User: The target is the N-terminal domain of an ATP synthase F1 delta/epsilon subunit from the Parcubacteria group: MKLFIYSLKNTLFESEAESLTCETVNGQITILNNHEPLITLLKDGVIKIIDKNQKASYIQTMGGFLEIRGSNEVRCIIDQNITSQNEN

The starting binder is a nanobody, numbered sequentially along its chain: QVQLQESGGGLVQPGGSLRLSCAASGDVSSIKLMGWYRQSPGKQRELVATITNTDIKNHVYSVKGRFTISRENAKNAWYLQMNSLKPEDTGVYYCHAYTDIDGFSWGQGTQVTVSS

Folding the sequences together gives this model.
């Protein structure tokens, strides 16, 4: 899959990936090639990326969103600050 | 399990520098990502910087160019060099480590105070 991971001001990852594992608001998911389209929110956690050589890369996030496109393209926009739910 | 111990915090004037250290013990060969959070008074914690076991570094925008994360494999330690410190950098700094099996482990925190 073509994988793009951005923060607000930087490109953090832009390459081919065999798998992507991340923490969503509905639980941990692992995305492989040709996954059905999906948009979901990310939680605090680590995004794990496996490349074609079976090497792992790790990116920490404080939230964000994940978009899976039908063209075997996956995009993440991640937050590197804690997202405030309510200022209690 | 991984155990973490921070050191190097303190009181410093604006424009000054500090170097934080984090020492890891236990299952240190399993660490995949390590880094620093901070918590400022009245705010939620925020990520500051991370470094992977393959030396890929990431710094949040607010500290980019002023803070540098590094690691020393022989000592199972990583460091946060903080330069050009500002009052808004005041807070408790926590080191953390991530493993695939156990997830995150956290240190106890070290206080950094930037005040004239």
């Amino acid at each position: 899959m073509k994988l793009f991971i951005y923060s607000l001001k930087n490109t953090l990852f832009e390459s081919e990936a065999e798998s992507l594992t991340c923490e969503t608001v509905n639980g941990q998911i692992t995305i492989l090639n040709n996954h059905e389209p999906l948009i979901t929110l990310l939680k605090d956690g680590v995004i794990k990326i496996i490349d074609k050589n079976q090497k792992a890369s790790y990116i920490q996030t404080m939230g964000g969103f994940l978009e899976i496109r039908g063209s075997n393209e996956v995009r993440c926009i991640i937050d590197q600050n804690i997202t405030s739910q309510n200022e209690n | 399990q991984v155990q973490l111990q921070e050191s190097g915090g303190g009181l410093v004037q604006p424009g000054g520098s500090l170097r934080l250290s984090c020492a890891a013990s236990g299952d240190v060969s399993s660490i995949k990502l390590m880094g620093w959070y901070r918590q400022s008074p009245g705010k939620q914690r925020e990520l500051v910087a991370t470094i992977t076991n393959t030396d890929i570094k990431n710094h949040v925008y607010s500290v980019k160019g002023r803070f540098t994360i590094s690691r020393e494999n022989a000592k199972n330690a990583w460091y946060l060099q903080m330069n050009s410190l500002k009052p808004e950098d005041t807070g408790v700094y926590y080191c953390h480590a991530y493993t695939d099996i156990d997830g995150f482990s956290w240190g106890q925190g070290t206080q950094v105070t930037v005040s004239s």

How does it sit?

Reply: All the structures and binding changes here come from a model's predictions, not from measurement. The nanobody lies against the target's strands. Its Lys32 and Leu33 in CDR1, with Tyr98 and Asp100 in CDR3, gather around target Tyr58, and Asp100 also pairs with target Lys48. Binder Tyr37, Leu47, Thr50, His96 and Phe104 surround target Gln60, while framework Val60 and Tyr61 reach target Gln80 and Lys9. This is our first template, the best design so far against which a candidate is compared.

User: How would F104G in CDR3 change engagement with the target?

Reply: It is predicted to weaken engagement. The binder's Phe104 rests on target Gly45, Val46 and Gln60, and with glycine the model finds no reliable pose. This template probably depends on the surface that the ring covers.

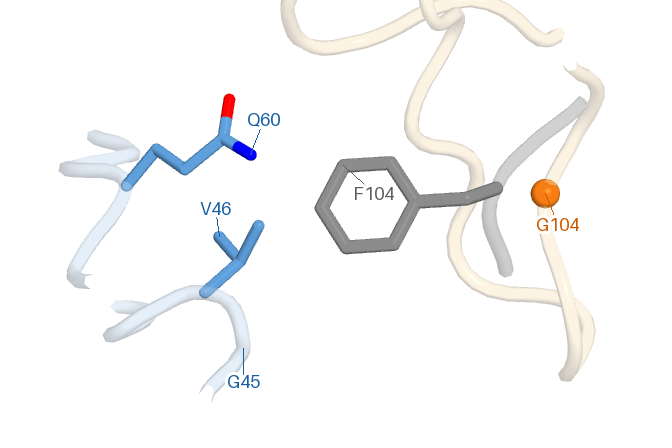
F104G overlaid on the template's pose by target Gly45, Val46 and Gln60, with the old side chain gray, the new residue orange and the target blue. Only one of the repeated predictions is pictured each time, with dashes for its possible hydrogen bonds; a bond that most other predictions lack is treated as absent in the text.

User: Is K57R in CDR2 an upgrade?

Reply: No, it's a predicted sideways move. The swap keeps a long, positive side chain, and neither version makes lasting contact with the target. The template keeps Lys57.

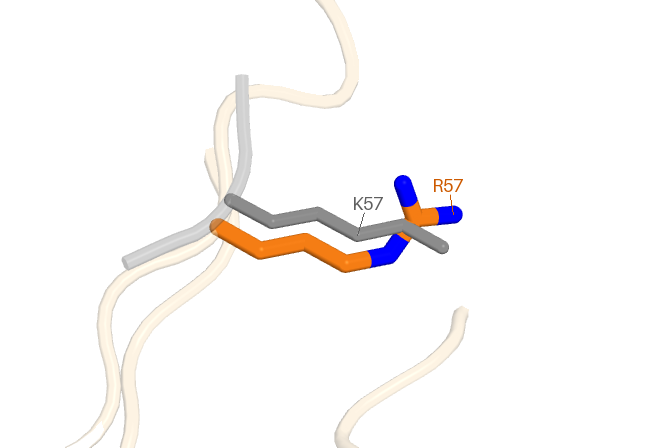
K57R, with no target residue near enough to draw.

User: Is binding lost with K32D, T54G, N58Y and D100G together?

Reply: Yes, predicted binding declines sharply, and no pose is convincing. In the template, binder Lys32 and Asp100 both touch target Tyr58, Asn58 only grazes target Leu12 and Gln80, and Thr54 has no regular partner. Reversing one charge and deleting another at the interface could be costly, but the four swaps can't be separated here.

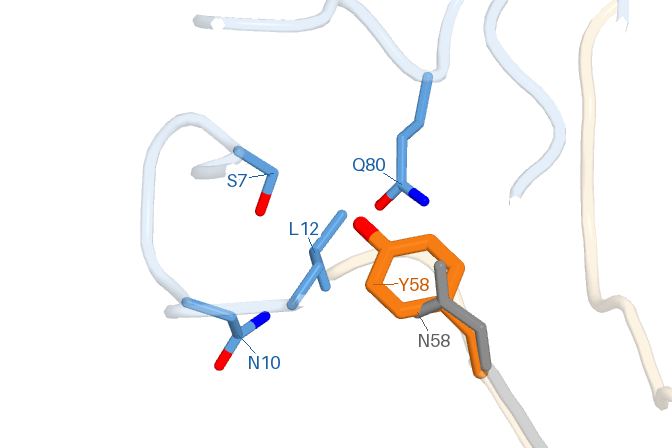
N58Y overlaid on the template's pose near target Ser7, Asn10, Leu12 and Gln80.

User: Would D100G alone hurt the binder's grip?

Reply: Yes, it would greatly weaken predicted binding, again leaving the placement uncertain. The binder's Asp100 lies against target Lys48 and Tyr58, forming a salt bridge with the first and a hydrogen bond with the second. Glycine can make neither side-chain bond and may also loosen CDR3. This swap could be enough to explain the previous result.

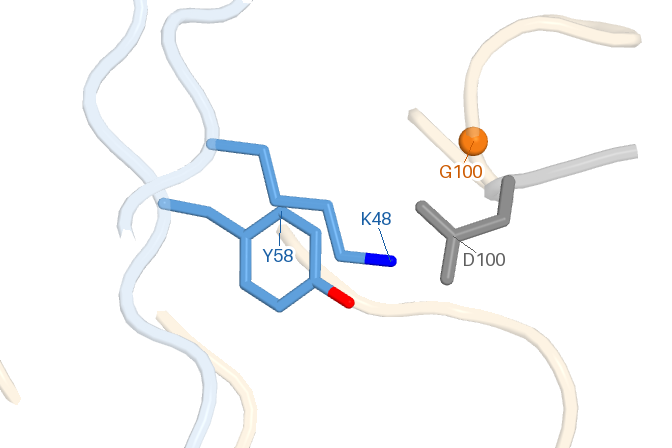
D100G overlaid on the template's pose beside target Lys48 and Tyr58.

User: Does N58Q in CDR2 weaken or strengthen binding?

Reply: It strengthens predicted binding by a large margin. Where Asn58 only brushes target Leu12 and Gln80, Gln58 hydrogen-bonds to the backbone of target Thr83 and lies against Gln85. Its neighbours join in: binder Ile56 meets target Gln85, and the backbone of His59 bonds to Thr83, though binder Val60 leaves target Gln80. One extra methylene seems to let the amide reach the target's C-terminal tail. This candidate becomes the template.

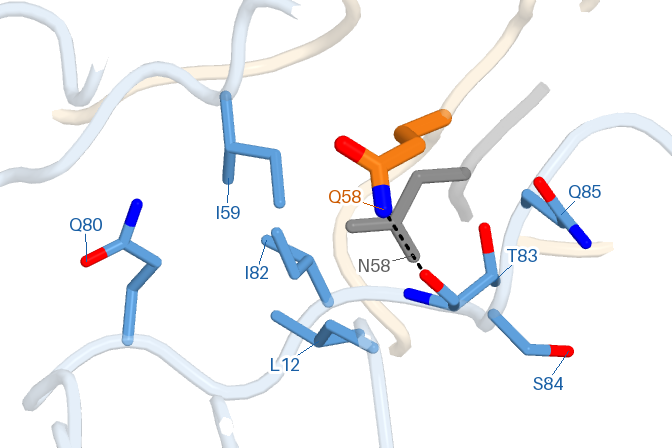
N58Q among target residues including Leu12, Gln80, Thr83 and Gln85.

User: Characterise the effect of I56V, Y98Q, D100N and F104V.

Reply: Very unfavourable: predicted binding suffers, and no dependable pose emerges. Valine shortens the residue touching target Gln85. CDR3 loses both rings that meet target Val46, along with the charge that pairs with target Lys48. Any of these might matter, and the template stands.

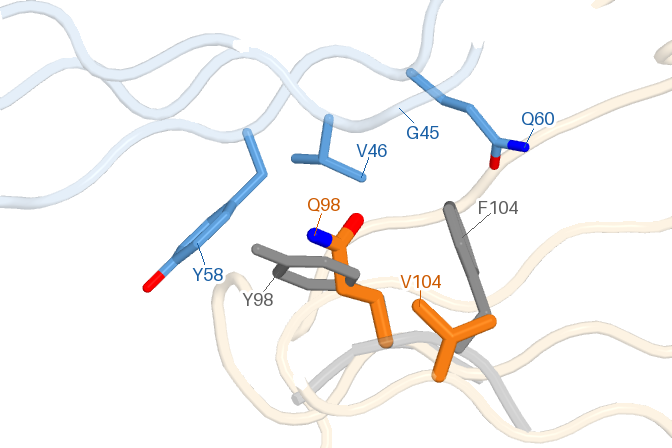
Y98Q and F104V overlaid on the template's pose by target Gly45, Val46, Tyr58 and Gln60.

User: How would M34V, N53E, Q58N and I101E change engagement?

Reply: They weaken it greatly in the prediction. Binder positions 34 and 101 stay out of contact, and Glu53 only skims target Tyr58. Asn58 gives up target Thr83 and Gln85 for a faint touch on Gln80. Binder Ile56 and His59 also lose the tail, as does the backbone of Lys57, which bonds to target Asn86 in the template. Undoing N58Q is the likeliest cause, though the others may contribute.

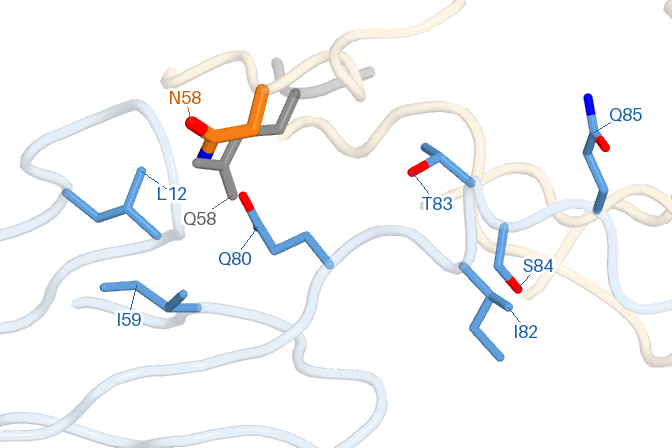
Q58N near target residues including Gln80, Thr83 and Gln85.

User: Is the set I56L, Q58H, Y98W and F104A an upgrade?

Reply: No, it's a steep predicted downgrade, with no trustworthy pose. Leucine and histidine reshape the binder's contact with target Thr83 and Gln85, while tryptophan adds bulk and alanine removes it beside target Val46. Both patches change at once, so no single swap can be blamed.

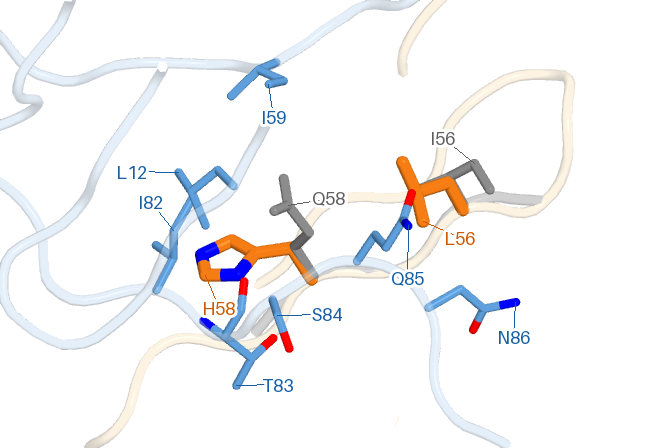
Q58H and I56L overlaid on the template's pose along target Ile82 to Asn86.

User: Is binding lost with Q58Y?

Reply: Yes, predicted binding falls steeply, and the model can't settle on a placement. Tyrosine replaces the flexible amide that bonds to target Thr83 with a rigid ring. Since asparagine also does worse than glutamine, the site appears to need both reach and a slim polar tip. Gln58 stays.

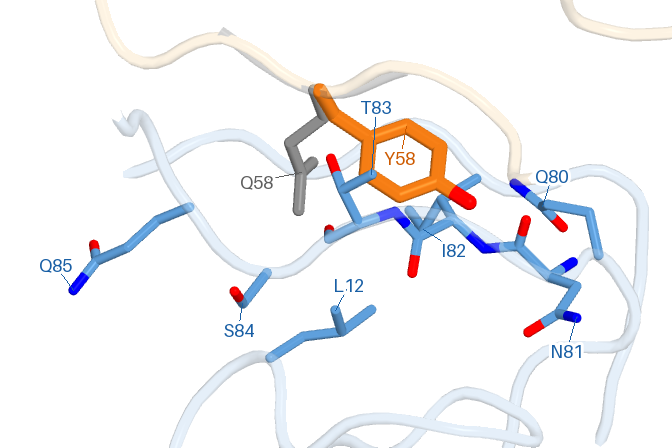
Q58Y overlaid on the template's pose near target Leu12 and Gln80 to Gln85.

User: Would N53D, D55N, K57R and F104G together hurt the grip?

Reply: No, they are predicted to improve it. In CDR2, position 53 stays clear of the target, Asn55 grazes target Asn86 as aspartate does, and Arg57 keeps the backbone bond to Asn86. Gly104 gives up the ring's contacts, and binder Leu33 and His96 lose target Gln60.

The contacts don't explain the gain, and no one swap can take credit. F104G hurts the starting design, so perhaps the hold on the tail now makes that ring dispensable. All four swaps enter the template.

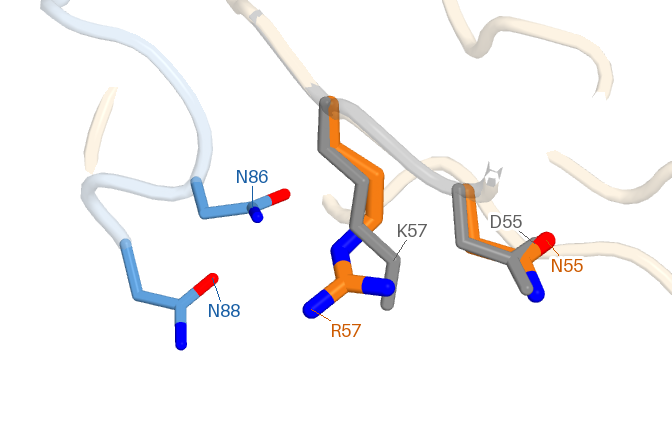
K57R and D55N beside target Asn86 and Asn88.

User: Do I56D, R57K, H59I and Y98H weaken or strengthen binding?

Reply: They weaken predicted binding severely. Asp56 gives up the packing on target Gln85 and only brushes Asn86. Lys57 and Ile59 now touch Gln85, and binder Gln58 moves its hydrogen bond from target Thr83 to Ser84. His98 keeps target Val46 and bonds to Gln60 but leaves Tyr58, while binder Asp100 stops packing on target Lys48. New contacts form along the tail, yet they apparently don't make up for those disturbed.

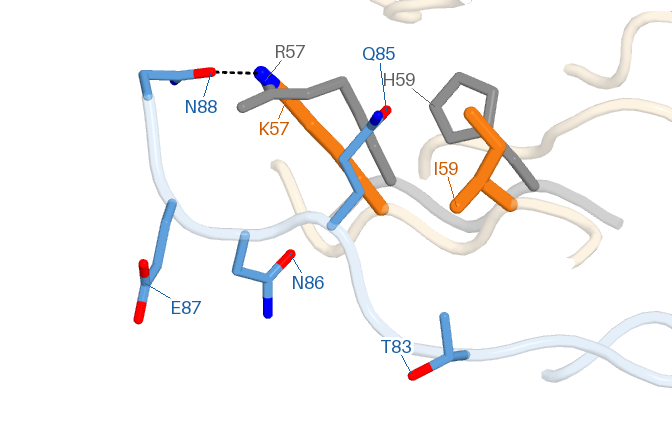
R57K and H59I by target Thr83 and Gln85 to Asn88.

User: Characterise the effect of L33F in CDR1.

Reply: Strongly unfavourable: predicted binding suffers, and the pose becomes uncertain. The binder's Leu33 sits against target Tyr58. Phenylalanine is also hydrophobic, so its larger, flatter shape is the probable difficulty.

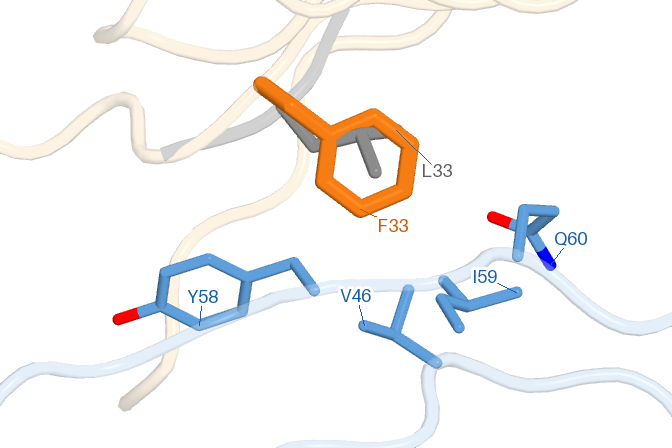
L33F overlaid on the template's pose by target Val46, Tyr58, Ile59 and Gln60.

User: How would L33Y change engagement?

Reply: It too weakens predicted engagement greatly, without a credible pose. Adding a hydroxyl doesn't help a ring stand in for leucine against target Tyr58. The two results suggest a snug space, and Leu33 stays.

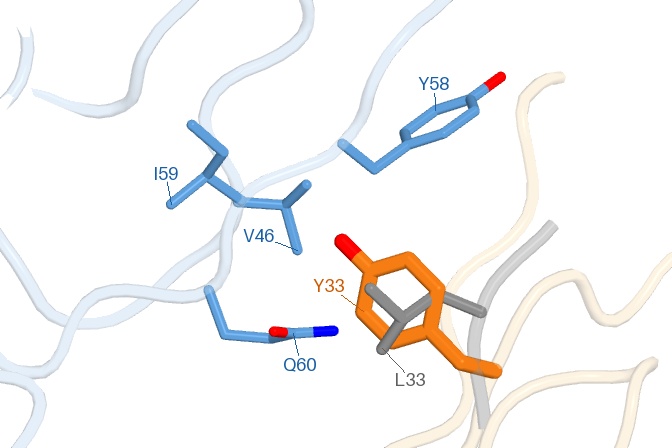
L33Y beside target Val46, Tyr58, Ile59 and Gln60.

User: Is the set S29D, D53E, R57K and Q58N an upgrade?

Reply: No, it's a large predicted downgrade, and the binder can't be placed reliably. Its positions 29 and 53 have no lasting target contact in the template, and Arg57 bonds to target Asn86 through backbone, which lysine shares. Suspicion falls mainly on shortening Gln58, the link to target Thr83, although that swap isn't isolated here.

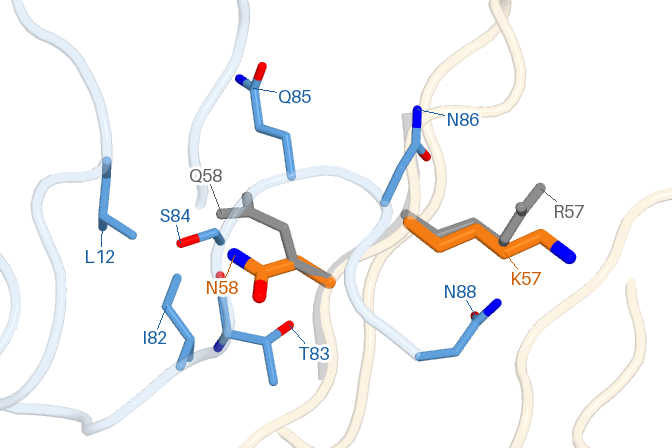
Q58N and R57K overlaid on the template's pose near target residues including Thr83, Gln85 and Asn86.

User: Is binding lost with N55E, I56M, R57Y and Y98I?

Reply: Yes, computed binding drops heavily, with no clear pose. Three swaps remodel the CDR2 stretch beside target Gln85 and Asn86, and the fourth removes the ring lying on target Val46 and Tyr58. Either region could be responsible.

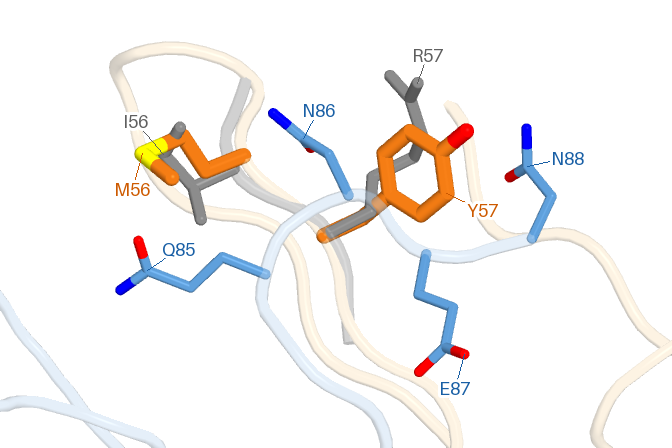
I56M and R57Y overlaid on the template's pose along target Gln85 to Asn88.

User: Would Y98M alone hurt the grip?

Reply: Yes, it would weaken predicted binding greatly and leave the pose in doubt. The binder's Tyr98 spans target Val46 and Tyr58, and flexible methionine probably can't reproduce that broad, flat contact. Every candidate replacing Tyr98 fares badly, though only this one isolates the position.

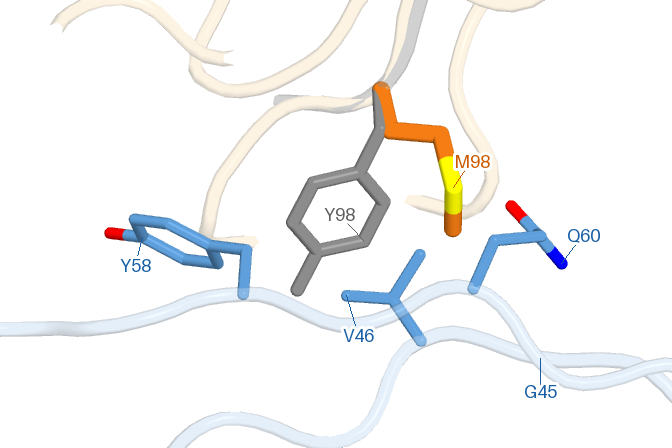
Y98M overlaid on the template's pose by target Gly45, Val46, Tyr58 and Gln60.

User: Does K32Y in CDR1 weaken or strengthen binding?

Reply: It weakens predicted binding sharply, and no firm pose is found. The binder's Lys32 lies against target Tyr58. A slender, positive side chain can sit well along an aromatic ring, whereas another tyrosine may crowd the site. Lys32 stays.

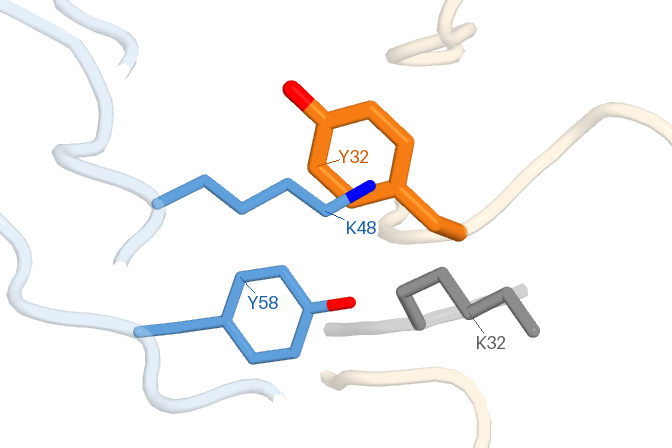
K32Y near target Lys48 and Tyr58.

User: Characterise the effect of I56Q in CDR2.

Reply: Neutral: predicted binding is essentially unaltered. Gln56 keeps isoleucine's packing on target Gln85 and adds a hydrogen bond to Asn86, while binder Leu47 loses target Met62. The gain and loss may offset each other, and the template keeps Ile56.

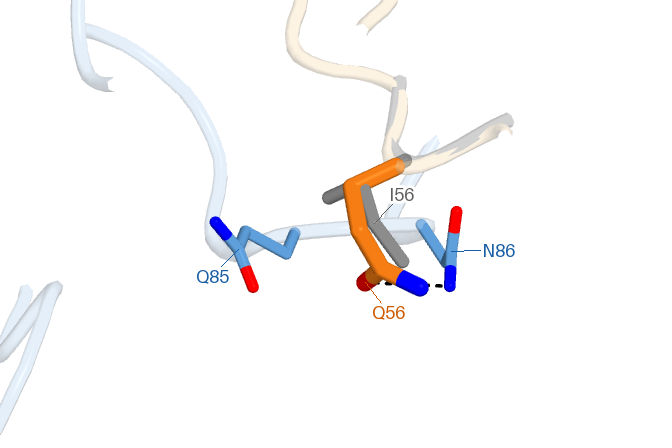
I56Q beside target Gln85 and Asn86.

User: Which design comes out best?

Reply: The one carrying N53D, D55N, K57R, N58Q and F104G: QVQLQESGGGLVQPGGSLRLSCAASGDVSSIKLMGWYRQSPGKQRELVATITDTNIRQHVYSVKGRFTISRENAKNAWYLQMNSLKPEDTGVYYCHAYTDIDGGSWGQGTQVTVSS

It is predicted to bind far better than the start, with moderate confidence in the modelled interface.

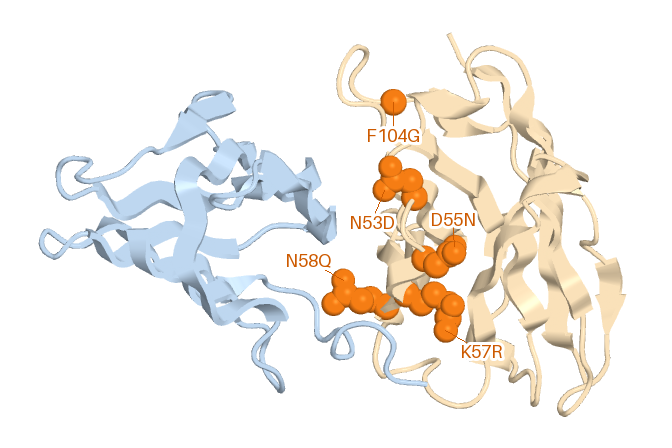
The final complex, with the target pale blue, the binder pale orange and side chains that differ from the start as orange spheres.

User: What does this target want from a binder?

Reply: The predictions favour holding two patches together. On the strands, target Tyr58 is surrounded by the binder's slender Lys32, aliphatic Leu33, aromatic Tyr98 and acidic Asp100, which also pairs with target Lys48. Framework Tyr37 and Leu47 cover target Gln60 and Met62, with Thr50 also touching Gln60.

At the target's tail, the predictions favour glutamine at binder position 58, long enough to bond to the backbone of target Thr83. Binder Arg57 and His59 add backbone bonds to target Asn86 and Thr83, and framework Tyr61 lies against target Lys9, Asn10 and Asn81 to Thr83. Binder position 56 accepts isoleucine or glutamine against target Gln85.

They argue against the rings tried at binder positions 32 and 33, asparagine or tyrosine at 58, replacing Tyr98, and removing the Asp100 side chain. Phe104 appears expendable only in context, since glycine does well there only alongside Gln58 and the other CDR2 swaps.